# Changes to a nanobody designed against a FeoA-like protein

The target was a bacterial ferrous iron transporter FeoA-like domain-containing protein.

Target sequence: MKLSQIKIGQRFRVLKVDSEGEIGKRLVEMGFVFGAEGRVIRVALLGDPIQICLGGYNISIRKSEAEKIIVEQLPECRKIRNRHGRRWWWNR

Starting nanobody (VHH) sequence, numbered sequentially: QVQLVESGGGLVQAGGSLRLSCAVSGRTFSVFRTGWFRQAPGKEREFVATILWINDYTLYADSVKGRFTISRDTAKNMVFLQMNSLKIEDTALYYCAVGLSPNAPRARDPNGYAYWGQGTQVTVSS

Backbone model:
Amino acid sequence: MKLSQIKIGQRFRVLKVDSEGEIGKRLVEMGFVFGAEGRVIRVALLGDPIQICLGGYNISIRKSEAEKIIVEQLPECRKIRNRHGRRWWWNR
Amino acid sequence: QVQLVESGGGLVQAGGSLRLSCAVSGRTFSVFRTGWFRQAPGKEREFVATILWINDYTLYADSVKGRFTISRDTAKNMVFLQMNSLKIEDTALYYCAVGLSPNAPRARDPNGYAYWGQGTQVTVSS
């Protein structure tokens, strides 16, 4: 699926970038490579720009750029985790 | 906020090898990437290589691909440039630099880097 299809708060993993031309090269330079993991944080009123957290870095991209990034959606929580509680992981 | 100290430059025969080091200190949590640039006399500063701190992804100038390797020691905040099969045209002053934002100008553009080292001279003789 495309990164532009990931909803606010959802996690994703990058599978590839449609990297034809300068836009794709720029996306790779921002860290969008195979296996990179992130979360969509905010989407502006008109769907553009999209703010994401990628590997702990805040990145702002356009919807047209997000359409060039192929991802898989990741699970939101690990409810089956041991009894340590949830203080340190992503449903904080 | 970020300080950079380069080392490892020197004189080497063509076909030889050198390893450059860049010690990155200060507010290193803000660093997104570290790059190497070089400048020969009378020429513009030229991109050599960069490494992203997020995932160690590497980018190289076409002129150095296959000969140079950029790498990082994350525990020590050290960035290295292993230069093999050196050519006379690799002679230059080599700078390391850090970029602070993924949304900054492109990794190949010197304007995408906020802090710079003093440079270390590499001289390749025939």

All structures were computed, and every effect on binding is a prediction rather than a measurement.

## Trial 1: W53R + L59F

Engineered into the starting design, W53R + L59F was predicted to tighten binding greatly. In binder CDR2, L59 had rested against target E29, whereas F59 also reached target V28, suggesting that the ring covered more nonpolar surface. Binder position 53 only grazed target Y57 with either residue. Elsewhere, binder N55 gained a hydrogen bond to the backbone of target F34, and binder N103 moved its hydrogen bond from the backbone of target S60 to that of N58. Neither change could be credited alone, and both entered the baseline, the best design so far.

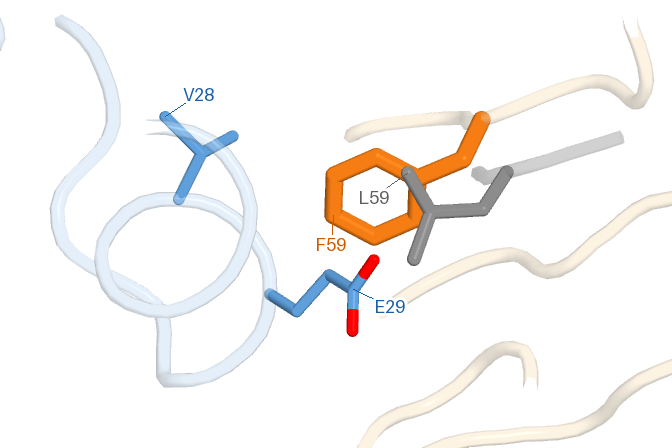
Binder L59F (old side chain gray, new orange) beside target V28 and E29 (blue). Here and below, any dashes link polar atoms that lie close in one sampled model; the description keeps to bonds found in a majority of the models.

## Trial 2: V31I + Y57F

Modeling suggested that, with V31I + Y57F, the binder roughly retained its affinity. In CDR1, binder residue 31 kept its hydrogen bond to target Y57, made through the binder backbone. In CDR2, binder F57 lay against target V28 and V33 as the tyrosine had, so the hydroxyl appeared dispensable. The baseline was unchanged.

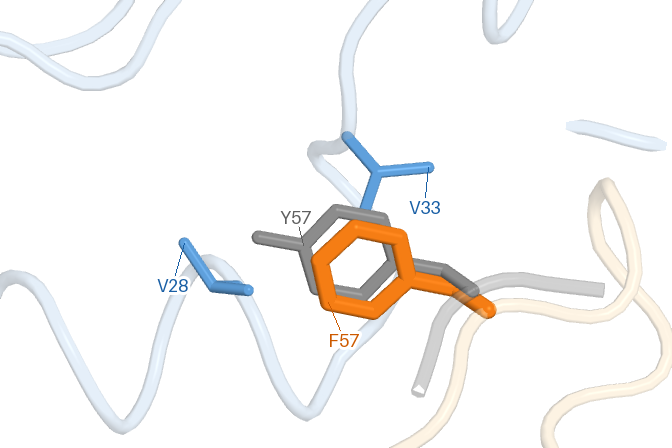
Binder Y57F beside target V28 and V33.

## Trial 3: P102K

The baseline was expected to bind better than its P102K variant. In CDR3, binder P102 had nestled against target M30, Y57 and I59, whereas lysine met N58 and I59. Binder R106 gained contact with target K25, but binder N55 and N103 lost their hydrogen bonds and binder Y57 parted from target V28. A long, charged side chain probably suited this hydrophobic patch less well than the compact proline, which was retained.

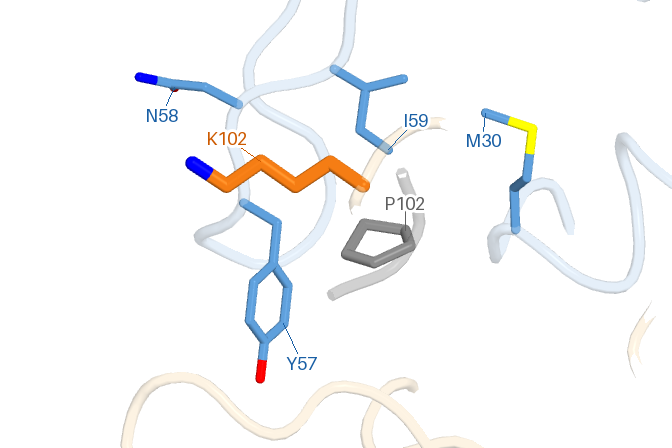
Binder P102K with target M30, Y57, N58 and I59.

## Trial 4: L52H

L52H seemed to hurt predicted binding severely. In CDR2, binder L52 had only brushed target V28, E29, G31 and V33. Histidine hydrogen-bonded to the V28 backbone and pressed against V33. Binder R33 also gained a hydrogen bond to the target E29 backbone and binder I54 reached target G31, while binder F32 lost target M30. The added contacts did not explain the result, although partly burying a polar ring may have been costly. The baseline kept L52.

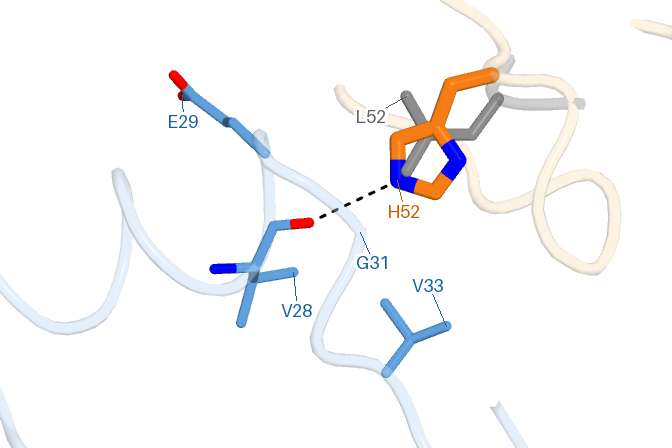
Binder L52H with target V28, E29, G31 and V33.

## Trial 5: N103D

Relative to the baseline, N103D left modeled complex formation essentially unaffected. In CDR3, binder N103 had hydrogen-bonded to the backbone of target N58, whereas aspartate merely skimmed target M30, N58 and I59. That bond therefore seemed to contribute little. The change was not adopted.

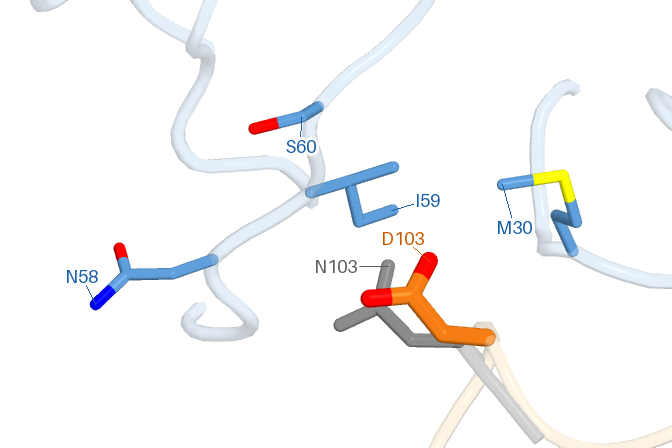
Binder N103D near target M30, N58, I59 and S60.

## Trial 6: Y57W + N103M

Introduced into the baseline, Y57W + N103M was predicted to loosen binding greatly. Binder Y57 had covered target V28 and V33, and binder N103 had bonded to the target N58 backbone. The variant could not be placed reliably on the target, so its contacts were unknown. Tryptophan may have been too bulky beside the valines, but this trial could not separate the changes, and the pair was dropped.

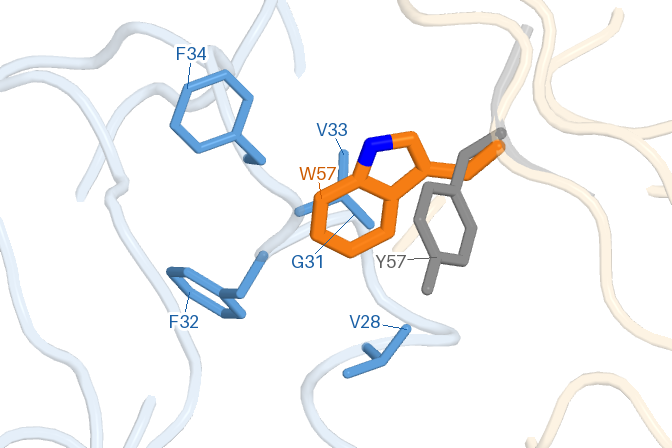
Binder Y57W, overlaid on the baseline pose, near target V28, G31, F32, V33 and F34.

## Trial 7: F59N

The baseline was predicted to be a far better binder than the F59N variant. Binder F59 had lain across target V28 and E29, and with asparagine no dependable binding orientation emerged. A small polar amide presumably could not replace the broad nonpolar face of the ring. F59 stayed.

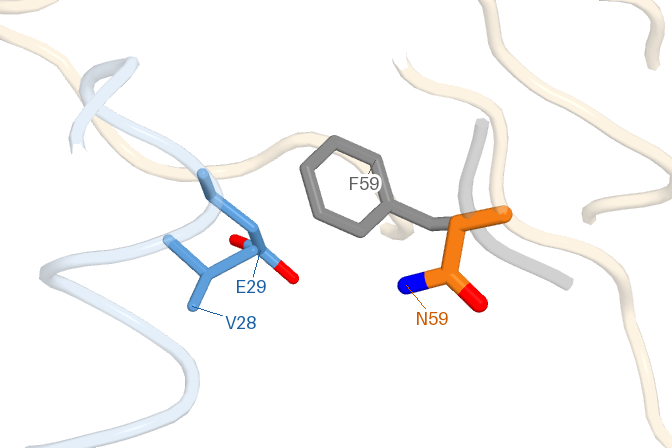
Binder F59N beside target V28 and E29.

## Trial 8: N55F

In the models, N55F appeared very harmful to binding. In CDR2, binder N55 had hydrogen-bonded to the backbone of target F34, which a phenylalanine side chain cannot do. The missing bond or the added bulk may have been responsible, but the variant's placement was too uncertain to tell. The change was discarded.

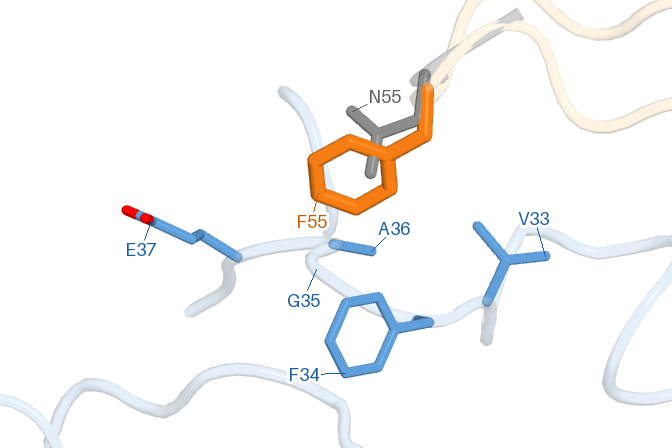
Binder N55F, overlaid on the baseline pose, near target V33, F34, G35, A36 and E37.

## Trial 9: A107N

Compared with the baseline, A107N was predicted to favor complex formation. In CDR3, binder residue 107 leaned on target E29 and hydrogen-bonded to it through its own backbone, both before and after the change. The only new contact arose elsewhere, between binder I54 and target G31, so the local contacts did not account for the gain. A107N joined the baseline.

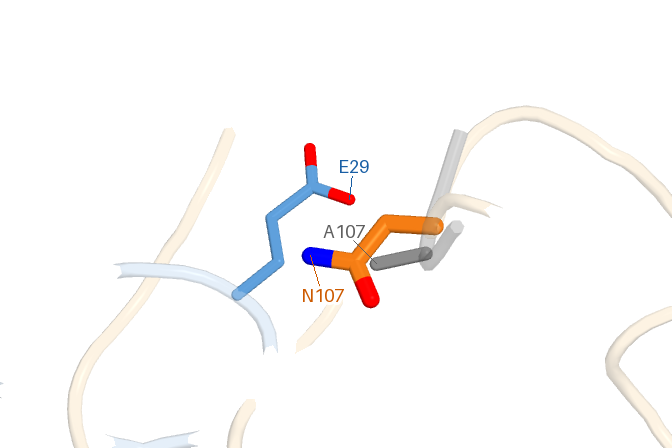
Binder A107N beside target E29.

## Trial 10: P102S + R106T

Built into the baseline, P102S + R106T sharply weakened computed binding. In CDR3, binder P102 had contacted target M30, Y57 and I59, while binder R106 had formed salt bridges with target E22 and E29 and lain along R26 and E29. No trustworthy complex was obtained for the variant. Serine offers less nonpolar surface and rigidity than proline, and threonine lacks the charge and reach of arginine, so either could have contributed. Neither was kept.

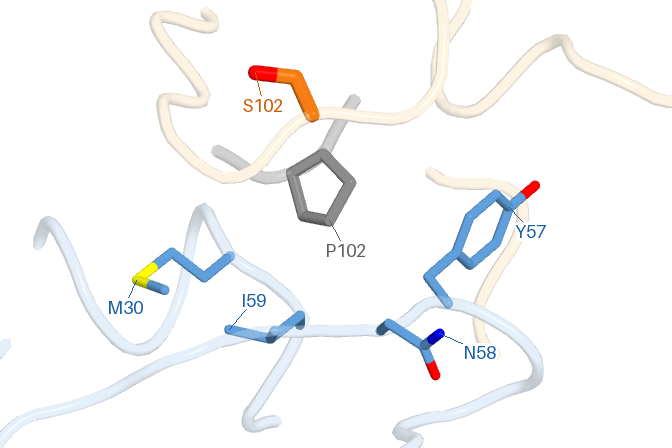
Binder P102S with target M30, Y57, N58 and I59.

## Trial 11: I54R + N103R

Modeling indicated that, upon I54R + N103R, the binder lost much of its affinity. In CDR2, binder I54 had fitted against target G31, L54, G55 and Y57, and binder N103 had bonded to the target N58 backbone. The variant's orientation was unresolved. Arginine plausibly clashed with the uncharged surroundings of binder position 54, though its effect was not isolated. The baseline stood.

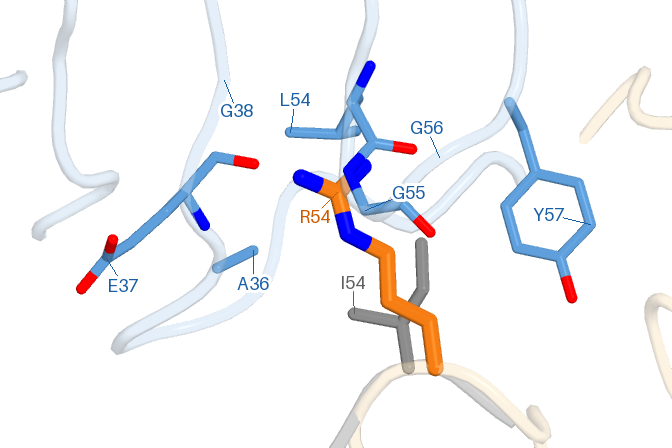
Binder I54R, overlaid on the baseline pose, near target residues including A36, L54, G55 and Y57.

## Trial 12: F59H

The F59H variant was expected to fall far short of the baseline as a binder. Histidine at binder position 59 kept the contact with target E29 but lost that with V28. Leucine had also missed V28, and asparagine had fared poorly, so this site seemed to need a side chain both large and nonpolar enough to cover the valine. F59 was again retained.

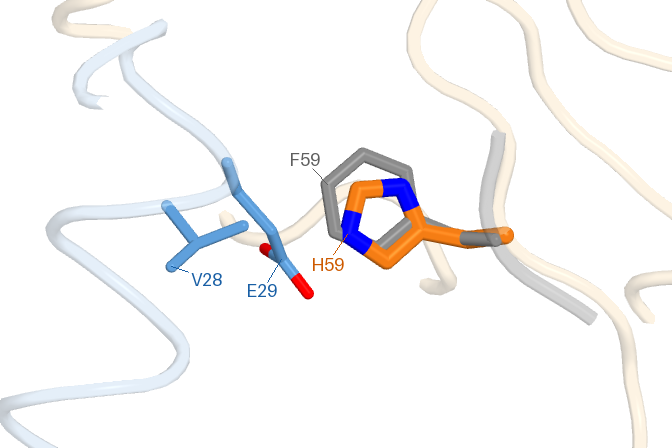
Binder F59H beside target V28 and E29.

## Trial 13: R53F + P102W

R53F + P102W appeared to impair modeled binding heavily. Binder R53 had made only glancing contact with target Y57, whereas binder P102 had sat closely against target M30, Y57 and I59. New contacts could not be assigned with confidence. Crowding by tryptophan would fit the losses in the other variants lacking P102, but a cost from R53F could not be excluded. Both changes were set aside.

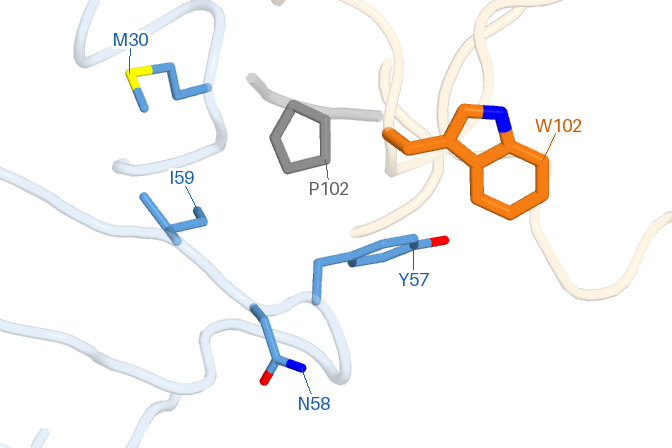
Binder P102W, overlaid on the baseline pose, with target M30, Y57, N58 and I59.

## Trial 14: N103M

Relative to the baseline, N103M seemed to favor complex formation in the models. Binder residue 103 gave up its hydrogen bond to the target N58 backbone. Instead, methionine settled against target M30 and I59, and its backbone hydrogen-bonded to target R26. A flexible nonpolar side chain apparently offered more here than asparagine or aspartate. The result also pointed to Y57W as the likelier liability in trial 6, although that variant lacked A107N. N103M was carried forward.

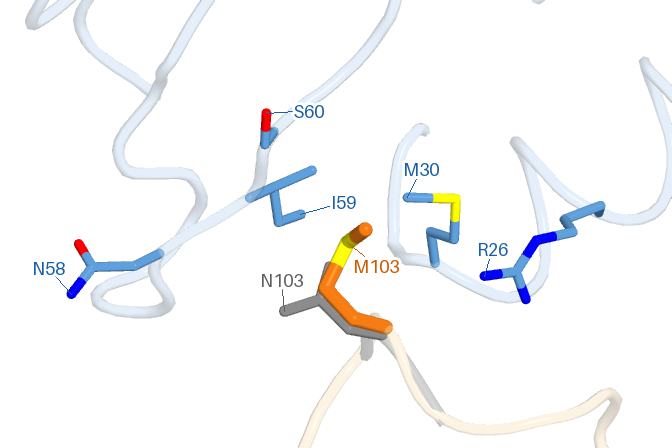
Binder N103M with target R26, M30, N58, I59 and S60.

## Trial 15: F32L + N107G

Added to the baseline, F32L + N107G was predicted to loosen binding greatly. In CDR1, binder F32 had bridged target M30 and Y57, while binder N107 had engaged target E29. The variant found no well-defined position on the target. Leucine may have covered less of the hydrophobic patch, and glycine may have removed packing and made CDR3 too mobile, but the effects were inseparable. Neither change was adopted.

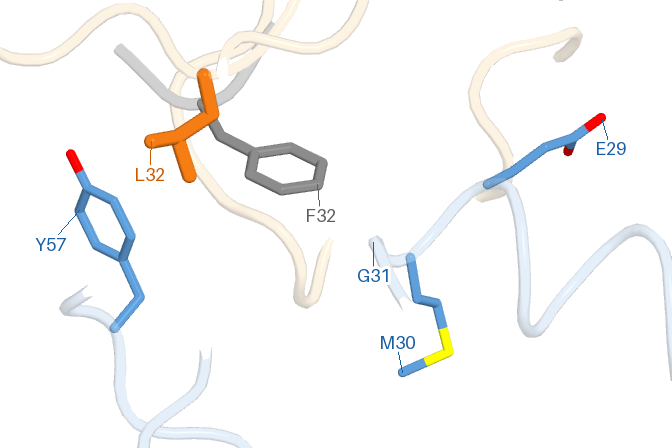
Binder F32L with target E29, M30, G31 and Y57.

## Trial 16: I54L

Against the I54L variant, the baseline was predicted to remain the better binder. In this baseline, binder I54 touched target A36, L54, G55 and Y57, and leucine exchanged A36 for G31 while keeping the rest. Because the side chains match in size and are similarly hydrophobic, the loss probably reflected shape, with the β-branched isoleucine fitting better. I54 was retained.

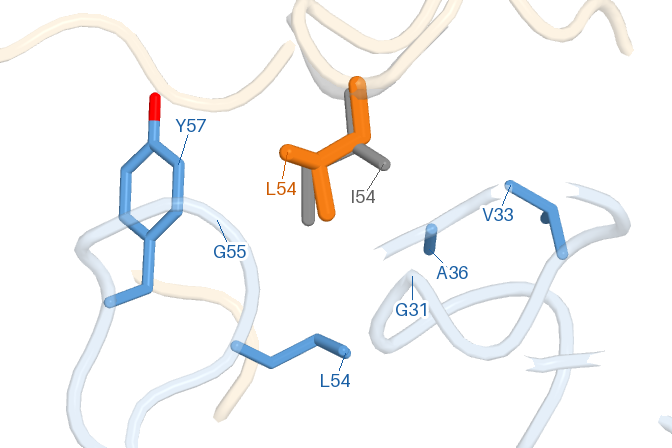
Binder I54L with target G31, V33, A36, L54, G55 and Y57.

## Final design: W53R + L59F + N103M + A107N

The best design overall carried W53R + L59F + N103M + A107N. It was predicted to bind far better than the starting nanobody, and its interface was modeled with confidence.

Final sequence: QVQLVESGGGLVQAGGSLRLSCAVSGRTFSVFRTGWFRQAPGKEREFVATILRINDYTFYADSVKGRFTISRDTAKNMVFLQMNSLKIEDTALYYCAVGLSPMAPRNRDPNGYAYWGQGTQVTVSS

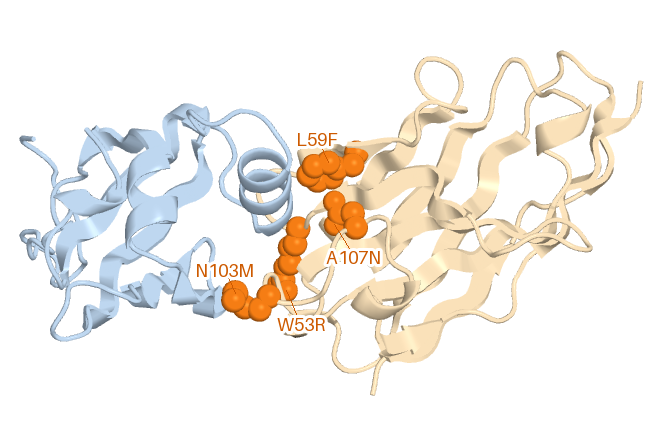
The final complex, with the target pale blue, the binder pale orange and the side chains that differ from the start as orange spheres.

## What the predictions favored

The predictions favored closely fitted nonpolar side chains on two target patches. Target M30, Y57 and I59 were covered by binder F32, the compact P102 and the flexible M103, with the β-branched I54 alongside. Target V28 and V33 were met by aromatic rings: phenylalanine at binder position 59, and tyrosine or phenylalanine at 57.

Polar contacts surrounded this packing. Binder N55 hydrogen-bonded to the target F34 backbone, and the positive binder R106 paired with target E22 and E29, although R106, like F32, was never changed alone. The binder backbone bonded to target Y57 from V31, to target R26 from M103 and A104, and to target E29 from position 107, where asparagine was preferred to alanine. Binder R53 ultimately lay against target Y57, but its own contribution remained unknown.

The predictions argued against polar residues at binder position 59, histidine at 52, phenylalanine at 55, and the tested replacements of I54 and P102; tryptophan at 57 was also suspect. New hydrogen bonds did not guarantee better predicted binding, and nonpolar coverage of the appropriate shape appeared to be the more useful guide.